User: The target is a bacterial MOSC domain-containing protein.

Target sequence: MIRHIFIAPLKDAPAKSVEHVEALEEQGLEGDRYAEARNRKTPDCQVTFIELEEIAAFTAQTGLAMAPESPRRNIVTEGVRLNPLVGKRFRIGEALLEGLELCEPCGKFMRNTHREALKFFVHRGGLRARIVTGGQLRVGDKILAADE

Starting minibinder: SEEDEENFDNLEVIFLILELKGKFKSEKDIKEFKKQVARLKGLDDGDESKKKAYKKLVRKLSKKYNVNFSQYLE

Structure prediction before any mutation:
């Protein structure tokens, strides 16, 4: 399910926690930097996800605190494995999304958190997805497989 | 500067990705990588010249090791 939704209107703006957001078909989350094409590295690079469990595992392994907003992913999930969703479609409410690739750690991620996070989050940094069909996303929404 | 710090952090990410993908075939490859980073750090030019040298190095590394780094760099 969705545990947190974070948006940031500009590349370097602080992430804001919201209870709901509109997923805009083939664009991004309304009010988020990636909803504008100029901020996307590819047209498909529209929304990002990370598992809360991976954030918790980092702290358990290293003893270092990490807040849910610190990885700067849009959607923090609980109770769903994200890596298997690469190449798969999934539903959140009425929205339909497609997992594209793993979201690997970057230098900004390291600077915003800990040096130790860089190595830990390789292949654990979440999922990058595109929005096939728009719809509202809410904290508490389930993430359901949609095989087509 | 902050941009320069970001660029060197990005080079550290590139090093890790190359290491994880097994692209360094010998200690010589690692030494050459570190030498190129040190050369870049030694530049006293304005932001524009150092930024151009950074971009050239990233492109050279991408070509040399056949790896697209764009998803790892912000």
């Amino acid at each position: 399910m969705i545990r947190h939704i974070f948006i940031a209107p500009l590349k370097d703006a602080p992430a804001k926690s919201v209870e709901h957001v509109e997923a805009l078909e083939e664009q991004g989350l309304e009010g988020d930097r990636y909803a504008e094409a100029r901020n996307r590295k590819t047209p498909d690079c529209q929304v990002t996800f990370i598992e809360l469990e991976e954030i918790a595992a980092f702290t358990a392994q290293t003893g270092l605190a990490m807040a849910p907003e610190s990885p700067r992913r849009n959607i923090v999930t609980e109770g769903v494995r994200l890596n298997p969703l690469v190449g798969k479609r999934f539903r959140i409410g009425e929205a339909l999304l497609e997992g594209l690739e793993l979201c690997e750690p970057c230098g900004k991620f390291m600077r915003n958190t800990h040096r130790e996070a860089l190595k830990f989050f390789v292949h654990r940094g979440g999922l990058r997805a595109r929005i096939v069909t728009g719809g509202q996303l809410r904290v508490g929404d389930k993430i359901l497989a949609a095989d087509e | 500067s902050e941009e320069d710090e970001e660029n060197f952090d990005n080079l550290e990410v590139i090093f890790l990705i190359l290491e994880l993908k097994g692209k360094f075939k010998s200690e010589k490859d690692i030494k050459e990588f570190k030498k190129q980073v040190a050369r870049l750090k030694g530049l006293d030019d304005g932001d524009e010249s150092k930024k151009k040298a950074y971009k050239k190095l990233v492109r050279k590394l991408s070509k040399k090791y056949n790896v697209n780094f764009s998803q790892y760099l912000e």

All structures and binding effects discussed here are computed, not measured. What does the binder edit E2Q do?

Reply: E2 sits in helix 1 and has no assignable partner, because the model cannot place the starting design reliably on the target. Predicted affinity stays about the same. Removing the charge leaves the placement unresolved, and the start remains the running best.

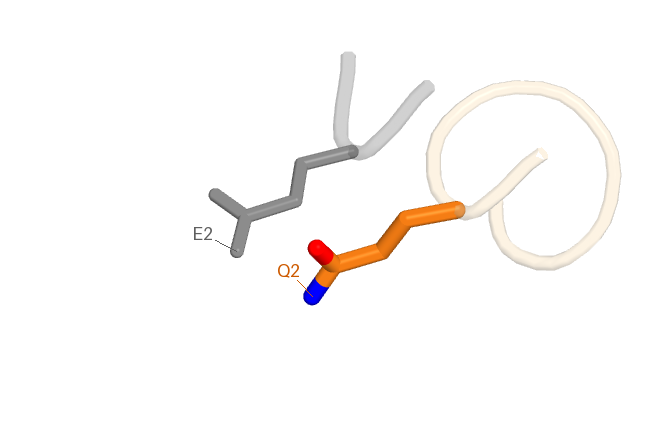
E2Q is shown with the old side chain gray and the new one orange; target residues, blue in close-ups, are too distant to appear here. Each close-up shows one of several predicted models, with close polar atoms joined by dashes; some don't hold up in repeat predictions, and the text doesn't count them.

User: What about V13W, S70Y, Q71V and L73D together?

Reply: Binder V13 is in helix 1 and the others are in the C-terminal loop, all without defined contacts. Predicted affinity falls. No clear binding mode emerges, so contacts cannot explain the loss.

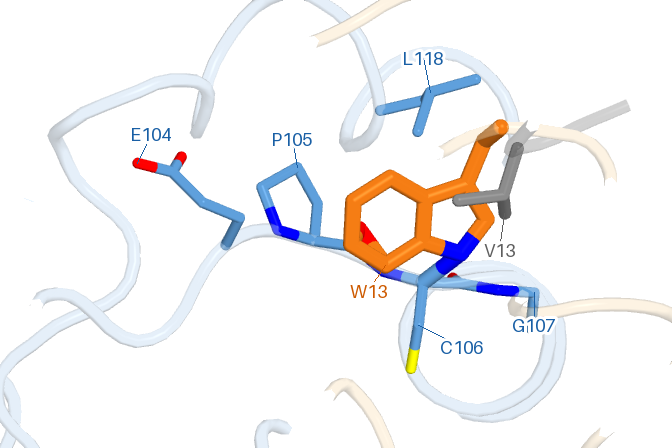
V13W is shown with target E104, P105, C106, G107 and L118.

User: And L20M?

Reply: L20, in the binder's first helix, also has no known partner. By the model, binding is about as likely as before. Trading a branched hydrophobic side chain for a flexible one settles no placement, and the start stays.

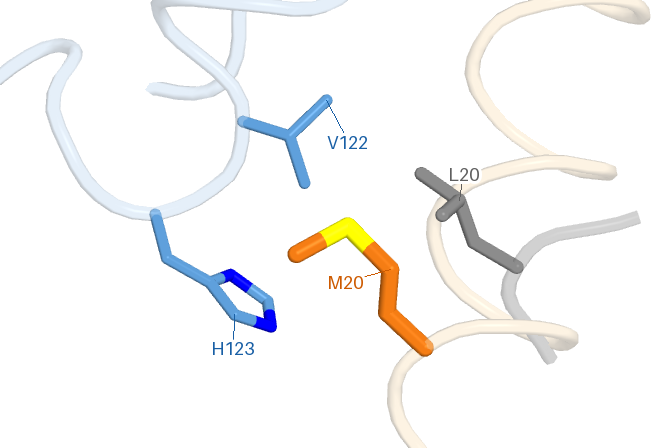
L20M appears beside target V122 and H123.

User: What happens with D9A, I17T, L57I and N66K?

Reply: Binder D9 and I17 are in helix 1, L57 in helix 3 and N66 in a loop, none with established contacts. Predicted affinity rises, and all four edits enter the running best.

The binder now has a defined placement, with A9 resting against target M110 and L118. A small nonpolar side chain plausibly suits this patch better than aspartate, whose charge is costly to bury. The other new residues make no consistent target contact, though this trial cannot credit any single edit.

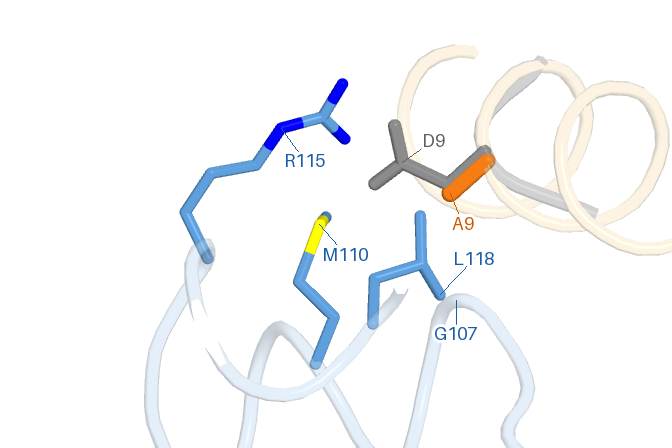
D9A is shown near target G107, M110, R115 and L118, with the old binder superimposed on the new placement.

User: How do E2Q, A9S, E12N and Q71I fare on that design?

Reply: Binder E2 forms a salt bridge with target R111, and A9 meets target M110 and L118. Binder E12 pairs with target R115 and leans on L118, while Q71 only grazes target K41, E104 and R128. Predicted affinity falls sharply, and the defined placement disappears. Losing the salt bridges while putting a hydroxyl against a hydrophobic patch could explain it, but the effects are not separable.

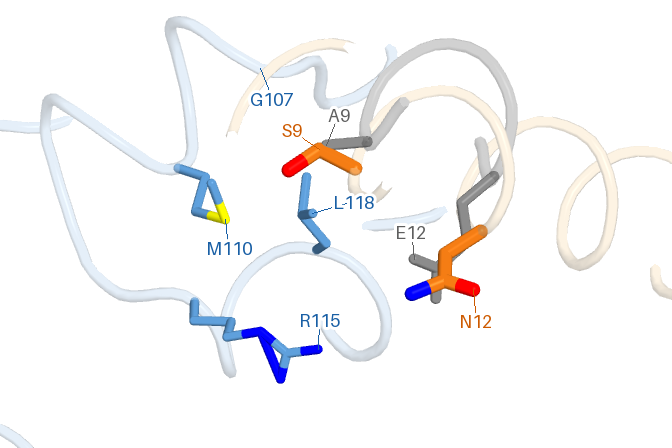
A9S and E12N are shown with target G107, M110, R115 and L118.

User: What about E12Y alone?

Reply: This replaces the glutamate that pairs with target R115 and touches L118. The design is less likely to bind, by the model. Tyrosine keeps the contact with target L118 but loses the salt bridge, suggesting that the negative charge matters here. E12 stays.

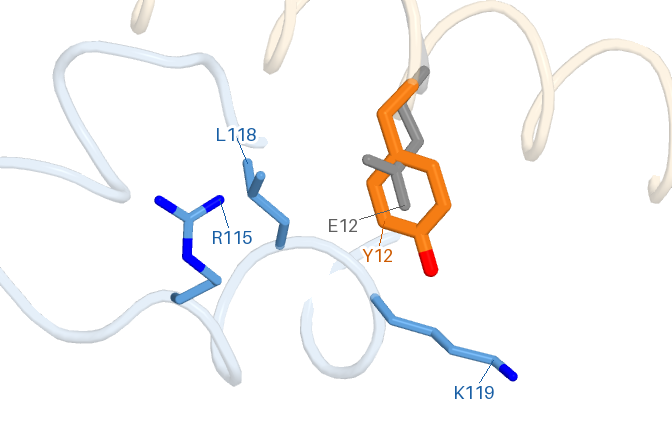
E12Y appears with target R115, L118 and K119.

User: What does Y72F do?

Reply: In the binder's loop, Y72 hydrogen-bonds to the backbone of target P105 and lies against C106. Predicted affinity rises, making this the running best.

F72 rests against target E104 instead. Binder Q71 gains hydrogen bonds to the backbone of target L102 and E104, and binder L16 gains contact with target V122. Removing the hydroxyl may free the loop to settle into an arrangement worth more than the lost hydrogen bond.

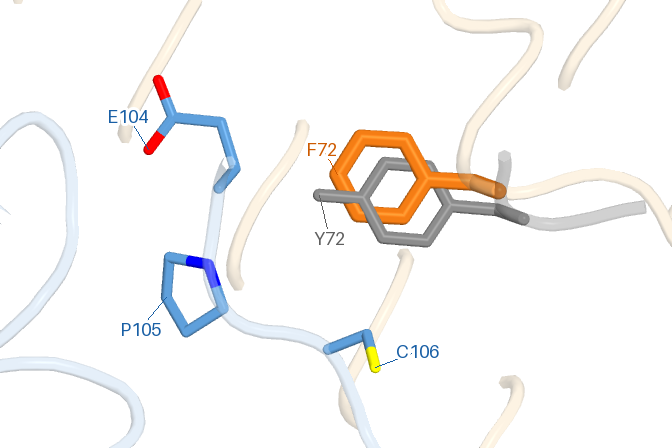
Y72F is shown beside target E104, P105 and C106.

User: What about A9D, T17I, I57L and F72Y?

Reply: In the running best, A9 touches target M110 and L118, T17 touches target H123, and F72 touches target E104; I57 has no regular partner. Predicted affinity falls steeply, and the binder can no longer be placed reliably. These reversions leave only N66K from the earlier edits, so that edit alone appears insufficient. Which reversion does the damage is unresolved.

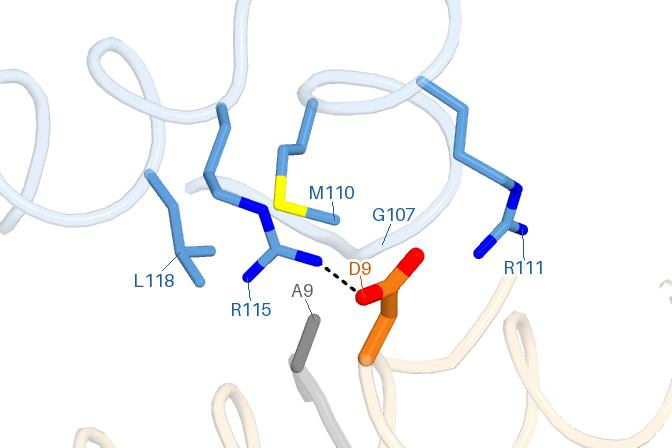
A9D is shown among target G107, M110, R111, R115 and L118.

User: And E5Q, L20Y, N68R and F72L?

Reply: Binder E5 makes a salt bridge with target R111, L20 meets target H123, N68 brushes target D44 and E101, and F72 lies on target E104. By the model, this variant is far less likely to bind. It has no dependable placement, perhaps because a charge pair is lost while packing changes in both helix and loop.

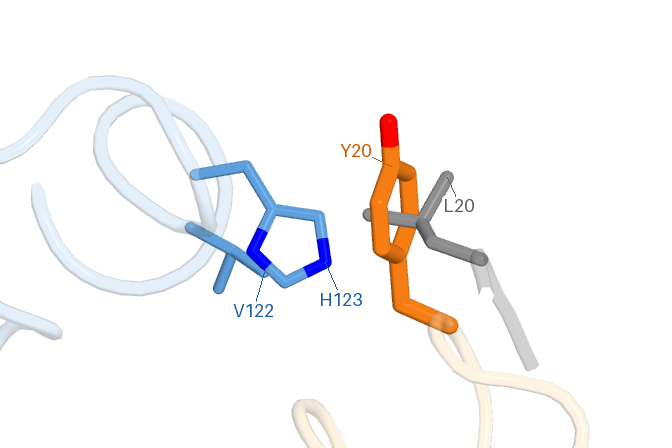
L20Y appears with target V122 and H123.

User: What comes of L16Y, K21R, Q71I and L73K?

Reply: Binder L16 lies against target K119 and V122, and K21 skims target H123. Binder Q71 bonds to the target backbone at L102 and E104, while binder L73 has no lasting contact. Predicted affinity falls a long way.

Y16 and R21 keep the same partners, and K73 gains salt bridges with target D44 and E101. I71 touches target E104 and C106, but the backbone hydrogen bonds are gone. Their loss may outweigh the new charge pairs, although the other edits could contribute.

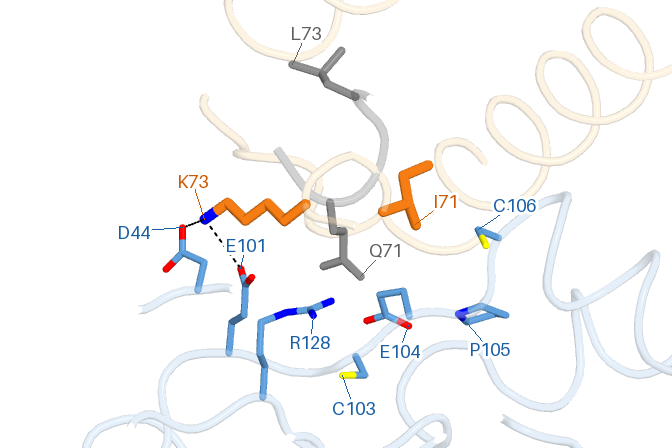
Q71I and L73K are shown with target residues including D44, E101, E104 and C106.

User: How about K21T, N68Y, F72K and L73D?

Reply: Of these binder residues, only F72 has a substantial contact, with target E104. K21 just reaches target H123, N68 just reaches target D44 and E101, and L73 has no steady partner. Binding becomes much less likely, by the model, and the placement is uncertain. Losing the aromatic ring is one possible cause. The running best is unchanged.

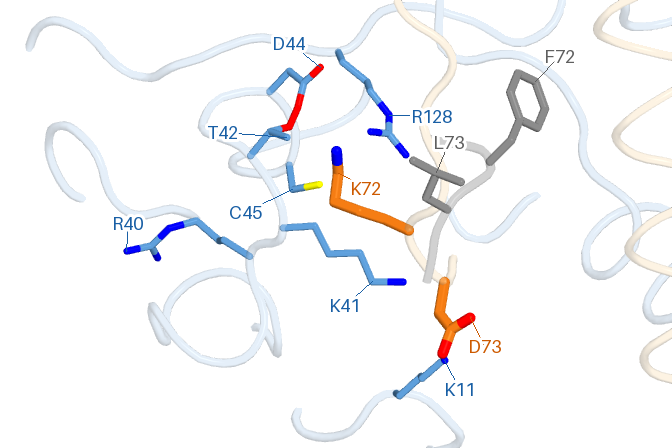
F72K and L73D are overlaid on the earlier design's placement, near target residues including K41, D44 and R128.

User: What does T17I do by itself?

Reply: T17, in helix 1, rests against target H123. Predicted affinity rises greatly, and the edit joins the running best.

I17 lies against target E104, and binder Q71 gains a hydrogen bond to target E101. The larger, nonpolar isoleucine may fit the carbon stretch of the E104 side chain and help seat the loop. It also restores the starting residue, which suggests that I17T was carried along by its companions in the earlier group.

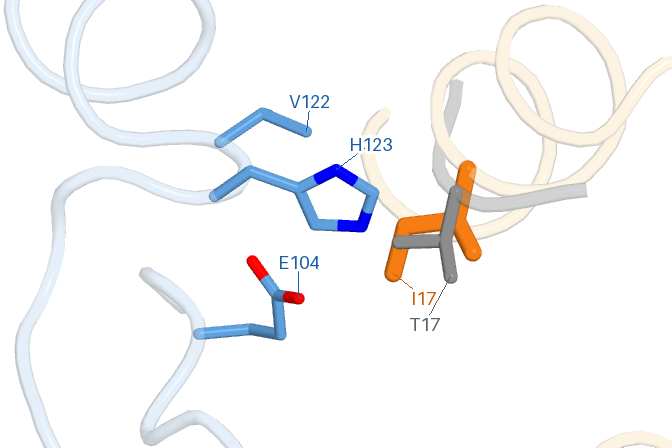
T17I is shown with target E104, V122 and H123.

User: And Q71A?

Reply: Binder Q71 now hydrogen-bonds to target E101 and the backbone of L102 and E104, and also presses against E104. Predicted affinity falls sharply.

Alanine only grazes target R128. Other contacts vanish too: binder L20 with target H123, binder F72 with target E104, and the salt bridge from binder E74 to target R128. The glutamine's amide therefore seems to anchor the loop and support the wider interface, and Q71 stays.

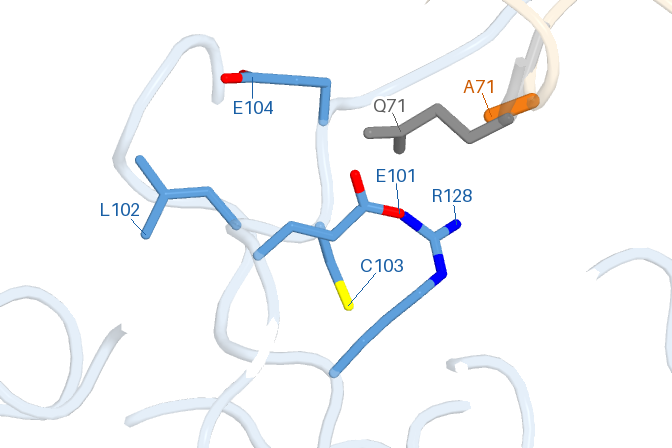
Q71A appears with target E101, L102, C103, E104 and R128.

User: What about N10I?

Reply: N10, in helix 1, hydrogen-bonds to the backbone of target G107. The variant is far less likely to bind, by the model, and loses its defined placement. Glycine leaves the backbone accessible to a short polar side chain, whereas isoleucine cannot supply that bond and may crowd the site.

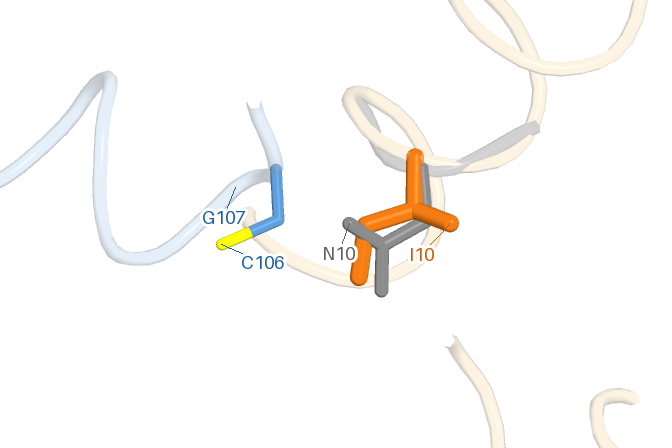
N10I is superimposed on the earlier design's placement, beside target C106 and G107.

User: How does E74A fare?

Reply: E74, at the binder's C-terminus, pairs with target R128 but also sits near the like charge of target D44. Predicted affinity falls. Alanine touches target K41, but the salt bridge is gone, as is the hydrogen bond from binder Q71 to target E101. Those attractions apparently outweigh any relief from repulsion, so E74 is kept.

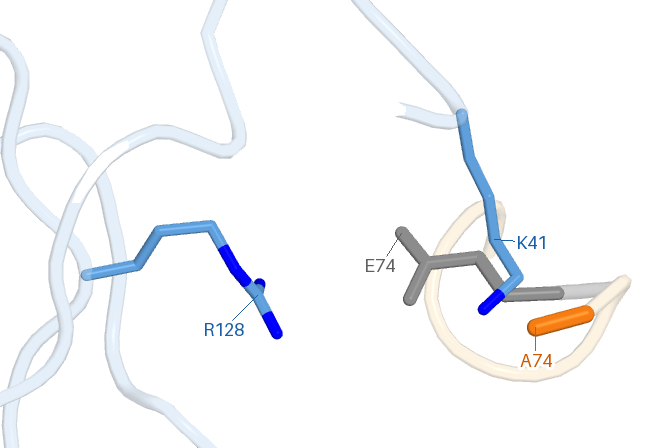
E74A is shown with target K41 and R128.

User: What does E2Y change?

Reply: Binder E2 lies along target R111 and forms a salt bridge with it. Predicted affinity is essentially unchanged, so the running best keeps E2. Tyrosine preserves the packing without the charge pair. Its ring may compensate against the arginine, or this salt bridge may simply contribute little.

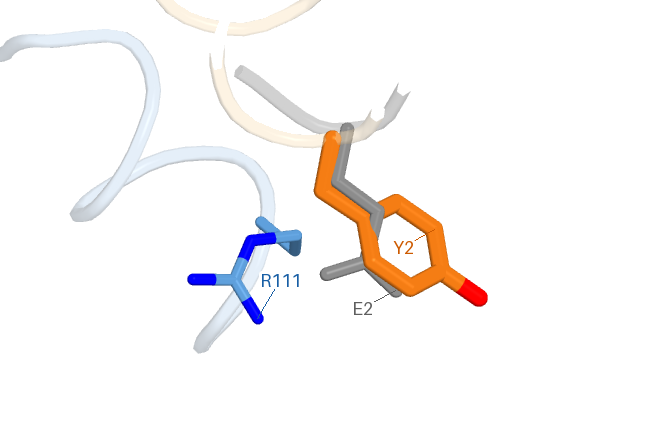
E2Y appears next to target R111.

User: And F72E?

Reply: The ring of binder F72 rests on target E104. Predicted affinity falls heavily. The binder shifts, E72 hardly reaches target E104 and P105, and binder Q71 loses its hydrogen bonds to target E101, L102 and E104. Putting a negative charge in place of a ring beside a glutamate probably drives the loop out of position.

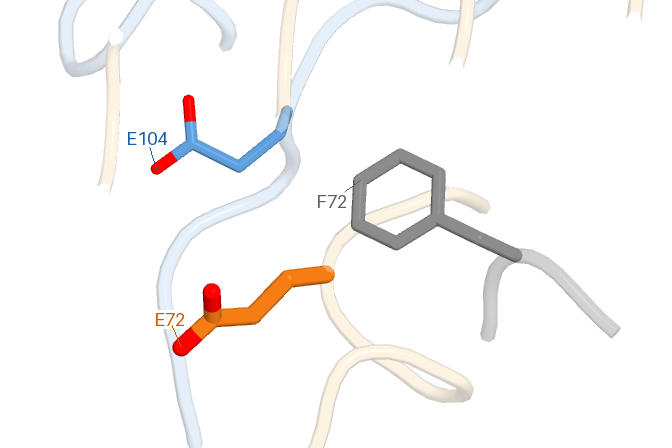
F72E is shown beside target E104, with the old binder overlaid on the new placement.

User: What about N7L, N10E, Q71K and E74N?

Reply: Binder N7 has no consistent partner, but N10 bonds to target G107, Q71 to target E101, L102 and E104, and E74 pairs with target R128. By the model, binding is far less likely, and no reliable placement remains. That fits the losses from single edits at binder positions 10, 71 and 74, although this trial isolates none of them.

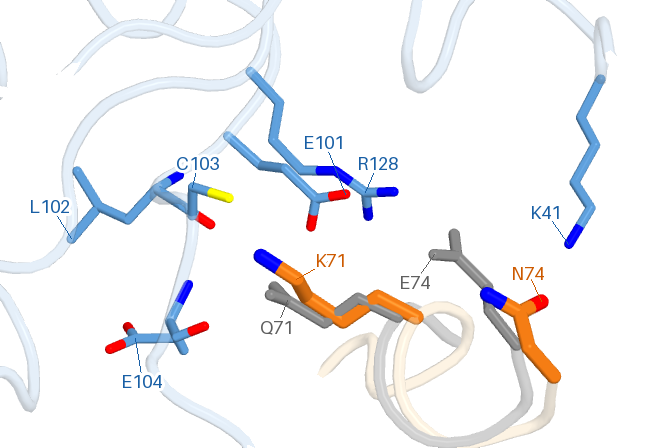
Q71K and E74N are overlaid on the earlier design's placement, with target residues including E101, L102, E104 and R128.

User: Which design is best overall, and what does this target want from a binder?

Reply: The best carries D9A, L57I, N66K and Y72F. It has a confidently modelled interface and far higher predicted affinity than the start.

Its sequence is: SEEDEENFANLEVIFLILELKGKFKSEKDIKEFKKQVARLKGLDDGDESKKKAYKKIVRKLSKKYKVNFSQFLE

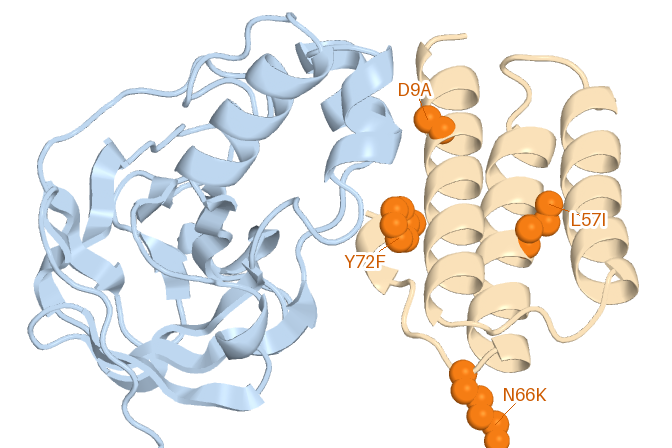
The final complex shows the target in pale blue and the binder in pale orange, with side chains that differ from the start as orange spheres.

The predictions favor a binder that engages through both helix 1 and the C-terminal loop. Along the helix, they favor a largely nonpolar face: small A9 against target M110 and L118, V13 against target P105 and L118, L16 against target K119 and V122, I17 against target E104, and L20 against target H123. Of these, only I17 has its advantage isolated by a single edit. The helix also benefits from the amide of N10 at the target's G107 backbone and the negative charge of E12 at target R115. Binder E2 and E6 pair with target R111, though position 2 tolerates tyrosine.

In the loop, the predictions favor glutamine at 71 for hydrogen bonds to target E101 and the nearby backbone, phenylalanine at 72 against target E104, and an acidic residue at 74 for target R128. Binder I57 and K66 have no demonstrated interface role.

They disfavor removing the polar groups at binder positions 10 and 71, neutralizing 12 or 74, and using threonine at 17 or tyrosine or glutamate at 72. Polar or charged residues at 9 also look unfavorable, though that evidence comes only from grouped edits.